The binder covers a mostly helical surface of RuvC, a bacterial crossover junction endodeoxyribonuclease that cuts Holliday junctions. This surface mixes hydrophobic side chains, exposed backbone and polar residues, and the 90-residue binder lays two helices across it. All structures and binding effects here come from computation, and none is an experimental finding.

Target sequence: MLIFGIDPGSRITGFGVIEYTGEGCKLRESGLIRLSPRLSFPKRLQKLYVDLAEKLKQSEPDQIAVEDIFCRENVKSALRIGQARGVVLLAASQTGVPVAEYSPREVKMAVVGSGRATKGQVQFMVKSILGLSEHPPTDAADALAVALCHAHKVGAARSRSK

Starting binder: MSEEDEEDIEALFILLQNLKKLIRELFEDFKELISSASKSSSSGGKSEAREKFEKFEERAYEVSSFLARFVRILKRFLSRIEKRIEKKKQ

In silico complex, binder last:
């Protein structure tokens, strides 16, 4: 099962693709969608959509996982990230595959075992769980964490169906 | 000891500390389940027992999942040590 994780952002959006086998998770791809500050905000949203839709088409994921917006520093930042997240959800929904959303607390709980984990602890565990030789860029590691959270939830649901 | 060894050891201790907490919580969930089952002669008791069982089952999956991660990383670490020892004998 291929799981496509997304960490939405108005300037940088992270993505990560993992293969979940029920026994473990393996990295398939990860990266960033960087939006030029020289572009107007509507053009940034357009480019985010186009680039993400292409990545989704190329990856052909079985399921998609997106991080929810919680606890932002200010209203203007929260609104811009919310608009970017709306574009992400639109691109994801157009694939026709299941889309799940997870809070930062859920991601921390699934990856580290503590909802109070730091971003650094999450990123450390992402590297360790996937057996990576180097740390991914911060936003890519966060997107991989979302994908790992989804894999954990899928495993929990399958164990209960018996 | 390599940087990879040190990172695996750190991950193993993080997982172990969180496993200790999860197992302690699983034990408490089990106690609540048994208490609710003792009240099963009422219809409210049966609904409570079912709810407590589902909570216990979810926690049991979490414990199992983190234990599997621990074992997987431990195996990776020990395999690397074994290969290093074999090279030393050459």
């Amino acid at each position: 099962m291929l799981i496509f994780g997304i960490d939405p952002g108005s300037r940088i959006t992270g993505f990560g693709v993992i293969e979940y086998t029920g026994e473990g998770c393996k990295l398939r791809e990860s990266g960033l969608i960087r939006l030029s500050p020289r572009l107007s905000f509507p053009k940034r949203l357009q480019k985010l959509y186009v680039d993400l839709a292409e990545k989704l088409k190329q990856s052909e994921p079985d399921q998609i996982a997106v991080e929810d917006i919680f606890c932002r520093e200010n209203v203007k930042s929260a609104l811009r990230i919310g608009q970017a997240r709306g574009v992400v959800l639109l691109a994801a929904s157009q694939t026709g595959v299941p889309v799940a959303e997870y809070s930062p607390r859920e991601v921390k709980m699934a990856v580290v075992g503590s909802g109070r984990a730091t971003k650094g602890q999450v990123q450390f565990m992402v590297k360790s769980i996937l057996g990576l030789s180097e740390h991914p860029p911060t936003d890519a590691a966060d997107a991989l964490a979302v994908a790992l959270c989804h894999a954990h939830k899928v495993g929990a649901a399958r164990s209960r169906s018996k | 000891m390599s940087e990879e060894d040190e990172e695996d050891i750190e991950a193993l201790f993080i997982l172990l500390q969180n496993l200790k907490k999860l197992i302690r919580e699983l034990f408490e969930d089990f106690k609540e389940l048994i208490s609710s089952a003792s009240k099963s002669s009422s219809s409210g008791g049966k609904s409570e027992a079912r709810e407590k069982f589902e909570k216990f089952e979810e926690r049991a999956y979490e414990v199992s999942s983190f234990l599997a991660r621990f074992v997987r990383i431990l195996k990776r670490f020990l395999s690397r040590i074994e290969k290093r020892i074999e090279k030393k004998k050459q």

Residues numbered above 100 are the target's, and the rest are the binder's unless stated otherwise. Each mutant is made from and compared with the incumbent, the best design so far.

What does E7S do? Glu7, in the first helix, packs against Phe124 and forms a salt bridge with Lys127. Predicted affinity is lower. Ser7 only grazes both, and Ala11 and Ile14 lose Phe124, although Asp8 gains a hydrogen bond to Ser128. Serine is probably too short to cover the ring.

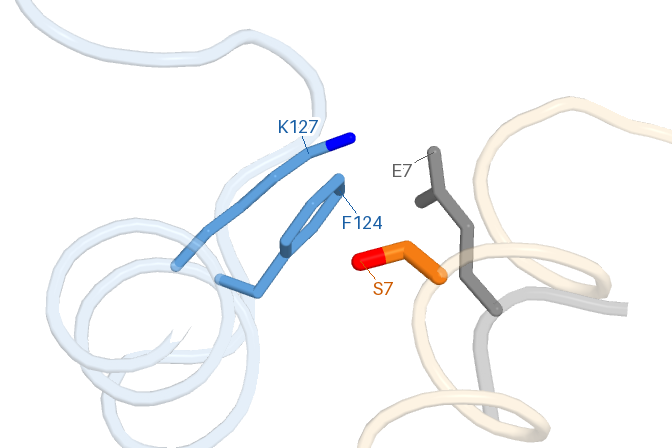
E7S beside Phe124 and Lys127, with the old side chain gray, the new one orange and target residues blue. The close-ups each come from a single predicted structure, whose polar contacts are dashed; the text goes by what most predictions agree on, which may be fewer bonds.

How do N18R, S41G, E57M and S65T fare together? Asn18 hydrogen-bonds to the Val112 backbone and touches Gly113, while Ser41 lies in a loop without steady target contact. In the second helix, Glu57 rests on Arg160 and Ser65 hydrogen-bonds to His152. The mutant scores level with the incumbent. Arg18 bonds to the Gly113 backbone instead, Thr65 adds packing on His152, and Met57 leaves Arg160, so gains and losses may cancel.

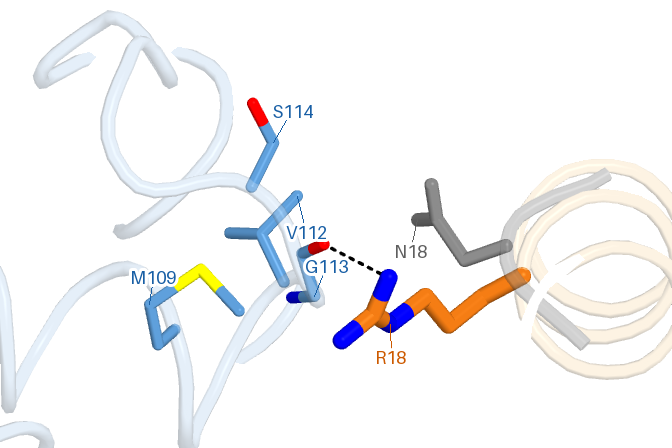
N18R with Met109, Val112, Gly113 and Ser114.

What about A11I, Y61F and R72N? Ala11 touches Phe124. Tyr61 lies along His152, Gly155, Ala156 and Ser159, with backbone hydrogen bonds to His152 and Ala156, and Arg72 bonds to the backbone of the target's Glu23. This mutant outperforms in silico and becomes the incumbent. Ile11 reaches Gln121 as well as Phe124, Phe61 keeps the packing without the bonds, and Asn72 bonds to Ser128. Better hydrophobic coverage may outweigh the lost bonds, but no swap can be credited alone.

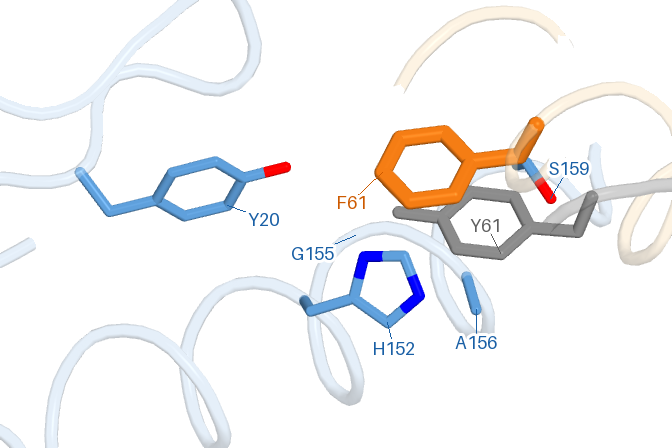
Y61F with the target's Tyr20, His152, Gly155, Ala156 and Ser159.

What happens with N18V? Asn18 now rests against Gly113 in a target loop. Predicted affinity is far lower, and no reliable binding pose emerges. Valine branches close to the backbone, which may fit poorly against this loop.

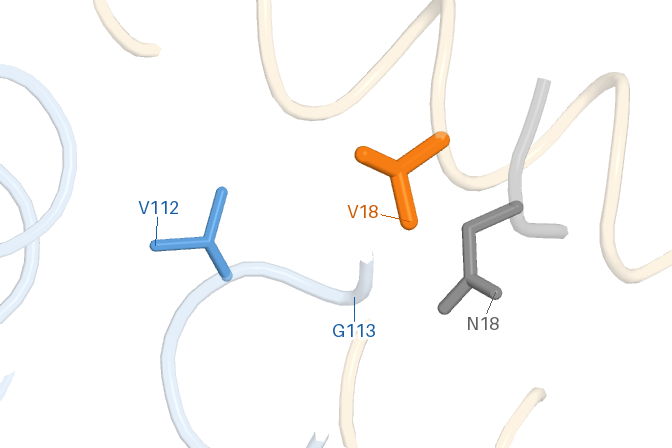
N18V near Val112 and Gly113.

How does the complex respond to E58K, E62D and I73G? Glu58 forms a salt bridge with Arg160, Glu62 brushes His152, and Ile73 packs on Phe124 and Met125. The set is predicted to destabilize the complex greatly. Asp62 gains a hydrogen bond to His152, but Lys58 sits near the like-charged Lys153 and Gly73 loses its contacts. Charge reversal and lost packing are both plausible causes.

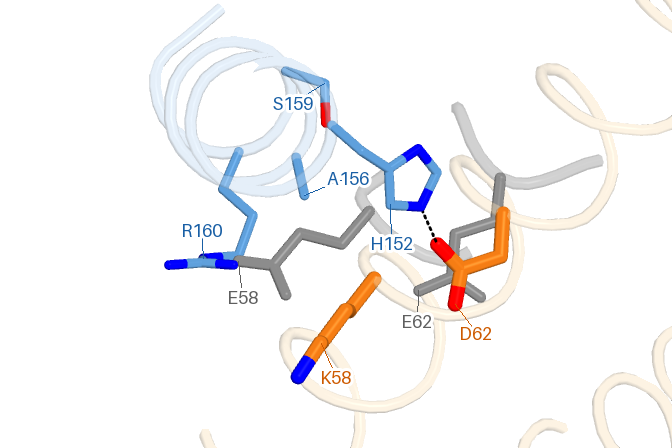
E58K and E62D with His152, Ala156, Ser159 and Arg160.

And I73H by itself? Ile73 supplies an aliphatic surface to Phe124 and Met125. The mutant scores below the incumbent. His73 only skims those residues and Ser128, suggesting that a flat, polar ring suits this hydrophobic patch less well.

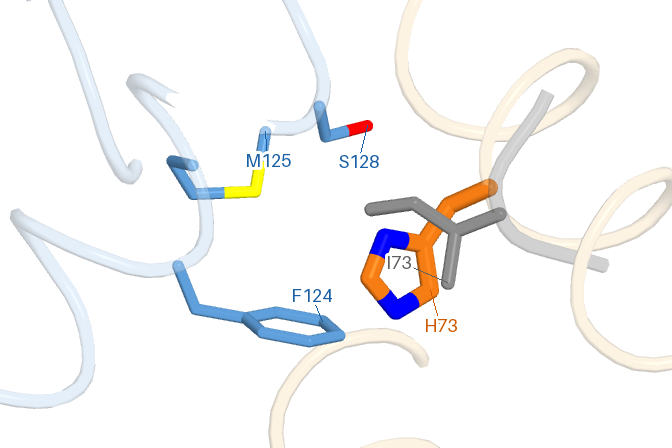
I73H facing Phe124, Met125 and Ser128.

Where do L15Q, E54D, E58Q and F61V lead? Leu15 grazes Val112, both glutamates pair with Arg160, and Phe61 covers the stretch from His152 to Ser159. The mutant underperforms badly in silico, and its placement is uncertain. Shortening one acid, neutralizing another and removing the ring could each contribute, as could the polar residue at 15.

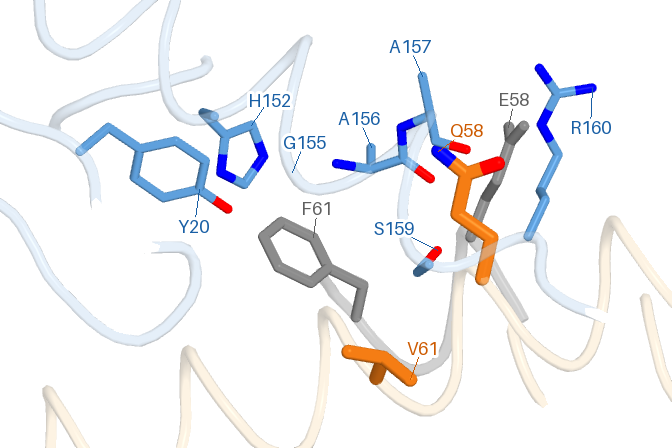
F61V and E58Q, laid onto the earlier design's pose, near His152, Gly155, Ala156, Ser159 and Arg160.

What is the effect of I14F? Ile14 lightly touches Val112, Ser114 and Gln121. Predicted affinity is much lower, with no dependable pose. Light contact need not mean spare room, and a rigid ring may be too bulky here.

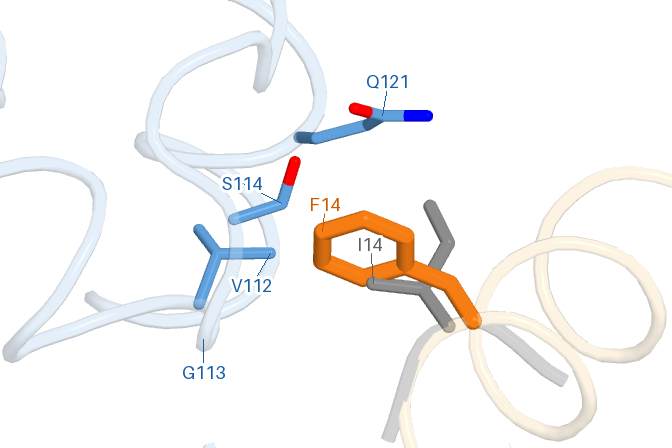
I14F, laid onto the earlier design's pose, with Val112, Gly113, Ser114 and Gln121.

What does S65V change? Ser65 makes only slight contact with His152 at this stage. The swap is predicted to stabilize the complex and is carried forward. Val65 packs on His152, and Ile14 settles against Gln121. Valine's methyl groups probably cover the histidine ring better than a hydroxyl does.

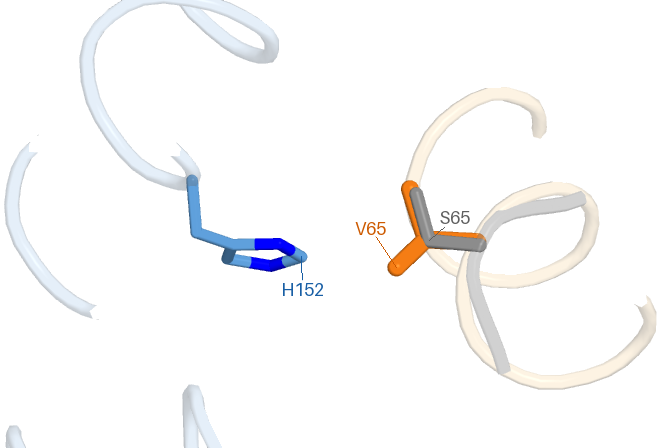
S65V beside His152.

How about E58A, F66N and R69Y? Glu58 lies against Arg160, and Phe66 against Ala110, Val112 and Gly113. Arg69 hydrogen-bonds to the backbone of Ala110 and Val111 while packing on Met125 and Ile129. The mutant scores far below the incumbent and cannot be placed with confidence. Three contact points change at once, so their shares of the loss are unknown.

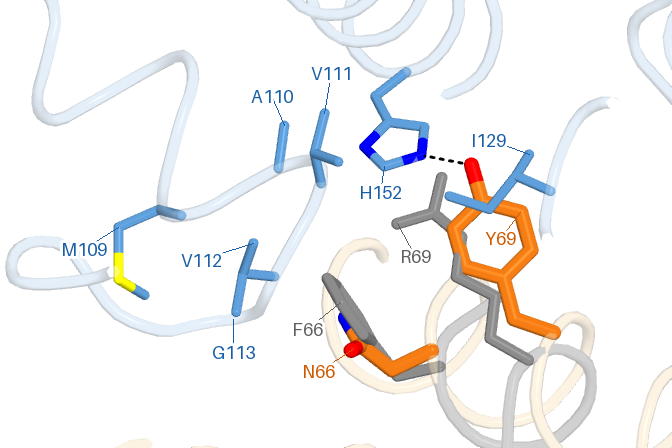
R69Y and F66N with Ala110, Val111, Val112, Gly113 and Ile129.

What comes of E57M, F61Y and R69K? Glu57 skims Ser159 and Arg160, Phe61 lies on the His152 helix, and Arg69 holds the Ala110 and Val111 backbone. Predicted affinity is about unchanged. Met57 stays peripheral, Tyr61 retains most of the packing, and Lys69 reproduces arginine's contacts. A long chain with a positive tip seems to meet the needs of position 69.

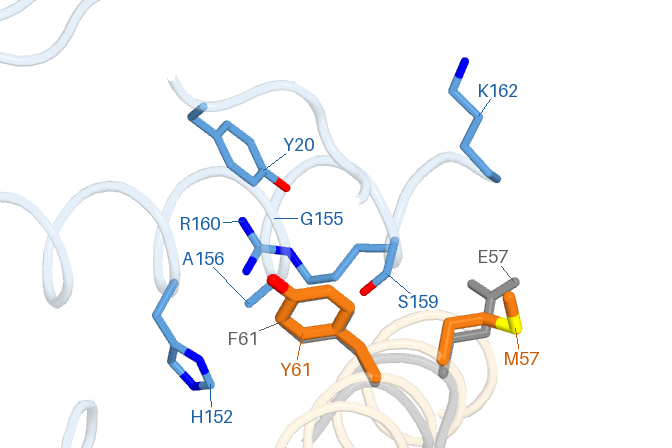
F61Y and E57M near His152, Gly155, Ala156, Ser159 and Arg160.

How does D8M compare? Asp8 sits at the fringe of Phe124. The mutant scores above the incumbent and replaces it. Met8 packs on the ring, and Glu58 picks up Ala156. A flexible, nonpolar chain is likely a better neighbor for phenylalanine than a short acid is.

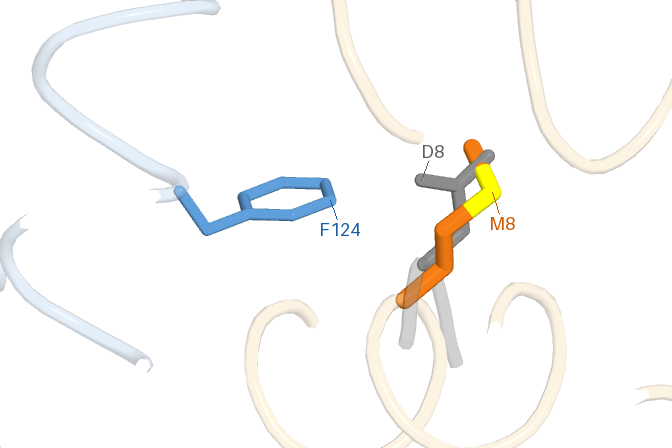
D8M beside Phe124.

What follows from E57A, F61Y, V65I and F66D? Glu57 is marginal, Phe61 covers Gly155, Ala156 and Ser159, Val65 meets His152, and Phe66 meets Ala110, Val112 and Gly113. Together the swaps are predicted to destabilize the complex severely. Tyr61 and Ile65 keep their partners and Ala57 makes a backbone bond to Ser159, but Asp66 has no steady contact and Arg76 ends up near the like-charged Lys127. Losing the ring at 66 is the likeliest cause, though it is not isolated.

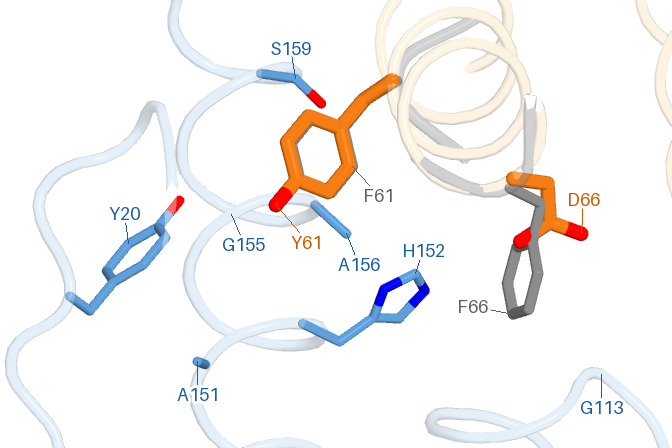
F61Y and F66D with Gly113, His152, Gly155, Ala156 and Ser159.

What do L15F, E54D and E58N bring? Leu15 packs on Met125, Glu54 on Arg160, and Glu58 on both Ala156 and Arg160. Predicted affinity is far lower, and no trustworthy pose is found. The shorter side chains may serve Arg160 poorly, or Phe15 may crowd the interface.

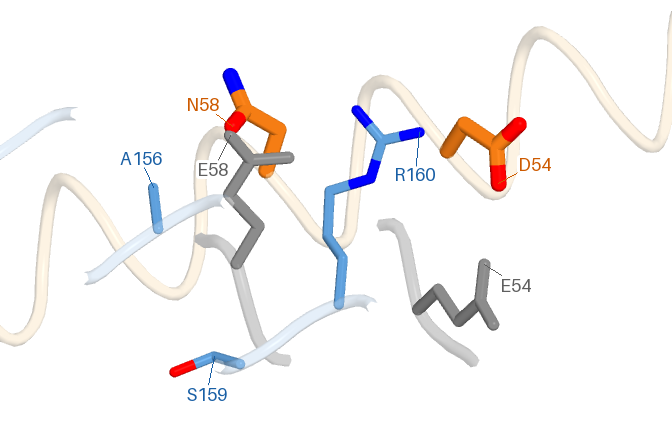
E58N and E54D with Ala156, Ser159 and Arg160.

What does N18Y do? Asn18 still touches Gly113. The mutant performs much like the incumbent in silico and is not kept. Tyr18 reaches Met109 as well, without evident benefit. Its tolerance suggests that valine's difficulty here is shape rather than size.

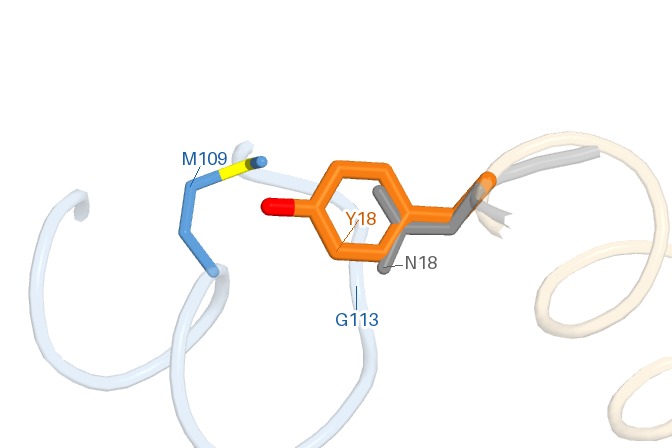
N18Y with Met109 and Gly113.

How do N18K, E54D, R69H and R76E turn out? Asn18 contacts Gly113, Glu54 contacts Arg160, Arg69 bonds to the Ala110 and Val111 backbone, and Arg76 brushes Ser128. The mutant underperforms in silico. Lys18 and Asp54 keep their partners, while Glu76 loses contact. His69 still packs on Met125 and Ile129 but lacks the backbone bonds, which may explain part of the decline.

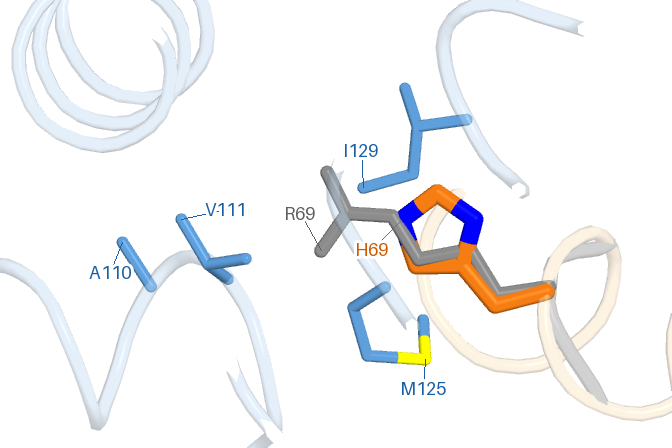
R69H with Ala110, Val111, Met125 and Ile129.

And E7L, S36A, A49F and E57M? Glu7 lies on Phe124, Ser36 and Ala49 have no steady target contact, and Glu57 skims Ser159, Arg160 and Lys162. Predicted affinity is higher, and all four swaps are kept. Leu7 packs on Gln121 and Phe124, and Glu10 bonds to Gln121, while the other three new residues make little or no contact. Leucine is the most visible explanation, but effects on the binder's own fold cannot be excluded.

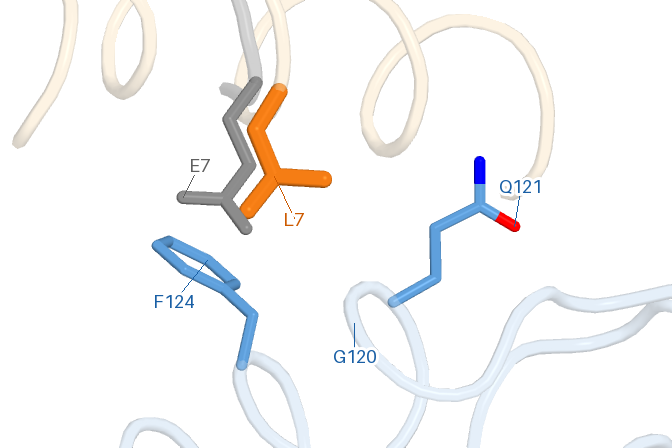
E7L with Gly120, Gln121 and Phe124.

This last mutant is the overall best, carrying E7L, D8M, A11I, S36A, A49F, E57M, Y61F, S65V and R72N. It scores far above the starting binder, and its interface is predicted with confidence.

Final binder: MSEEDELMIEILFILLQNLKKLIRELFEDFKELISAASKSSSSGGKSEFREKFEKFMERAFEVSVFLARFVNILKRFLSRIEKRIEKKKQ

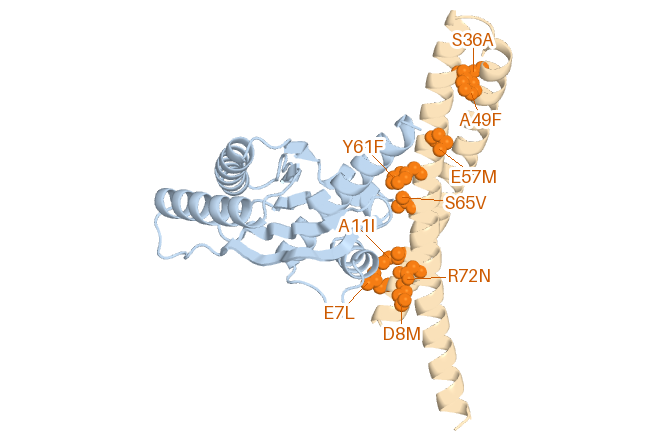
The whole final complex, with the target pale blue, the binder pale orange and side chains that differ from the start as orange spheres.

For this target, the predictions favor hydrophobic coverage of Phe124 and Met125, supplied by Leu7, Met8, Ile11 and Ile73. They also favor valine at 65 against His152 and an aromatic ring at 61 along Gly155, Ala156 and Ser159. Near Ala110 and Gly113, the preferred designs keep Phe66, with arginine or lysine at 69 to reach the target's backbone. Glutamates at 54 and 58 complement Arg160, and Asn72 bonds to Ser128. The evidence for 11, 54, 58, 61, 66, 69 and 72 comes only from combined swaps.

The single swaps to avoid, by these predictions, are serine at 7, phenylalanine at 14, valine at 18 and histidine at 73. Mutants that remove the ring at 61 or 66, shorten the acid at 54 or take away the negative charge at 58 also score below their incumbents, though none of those changes is tested alone.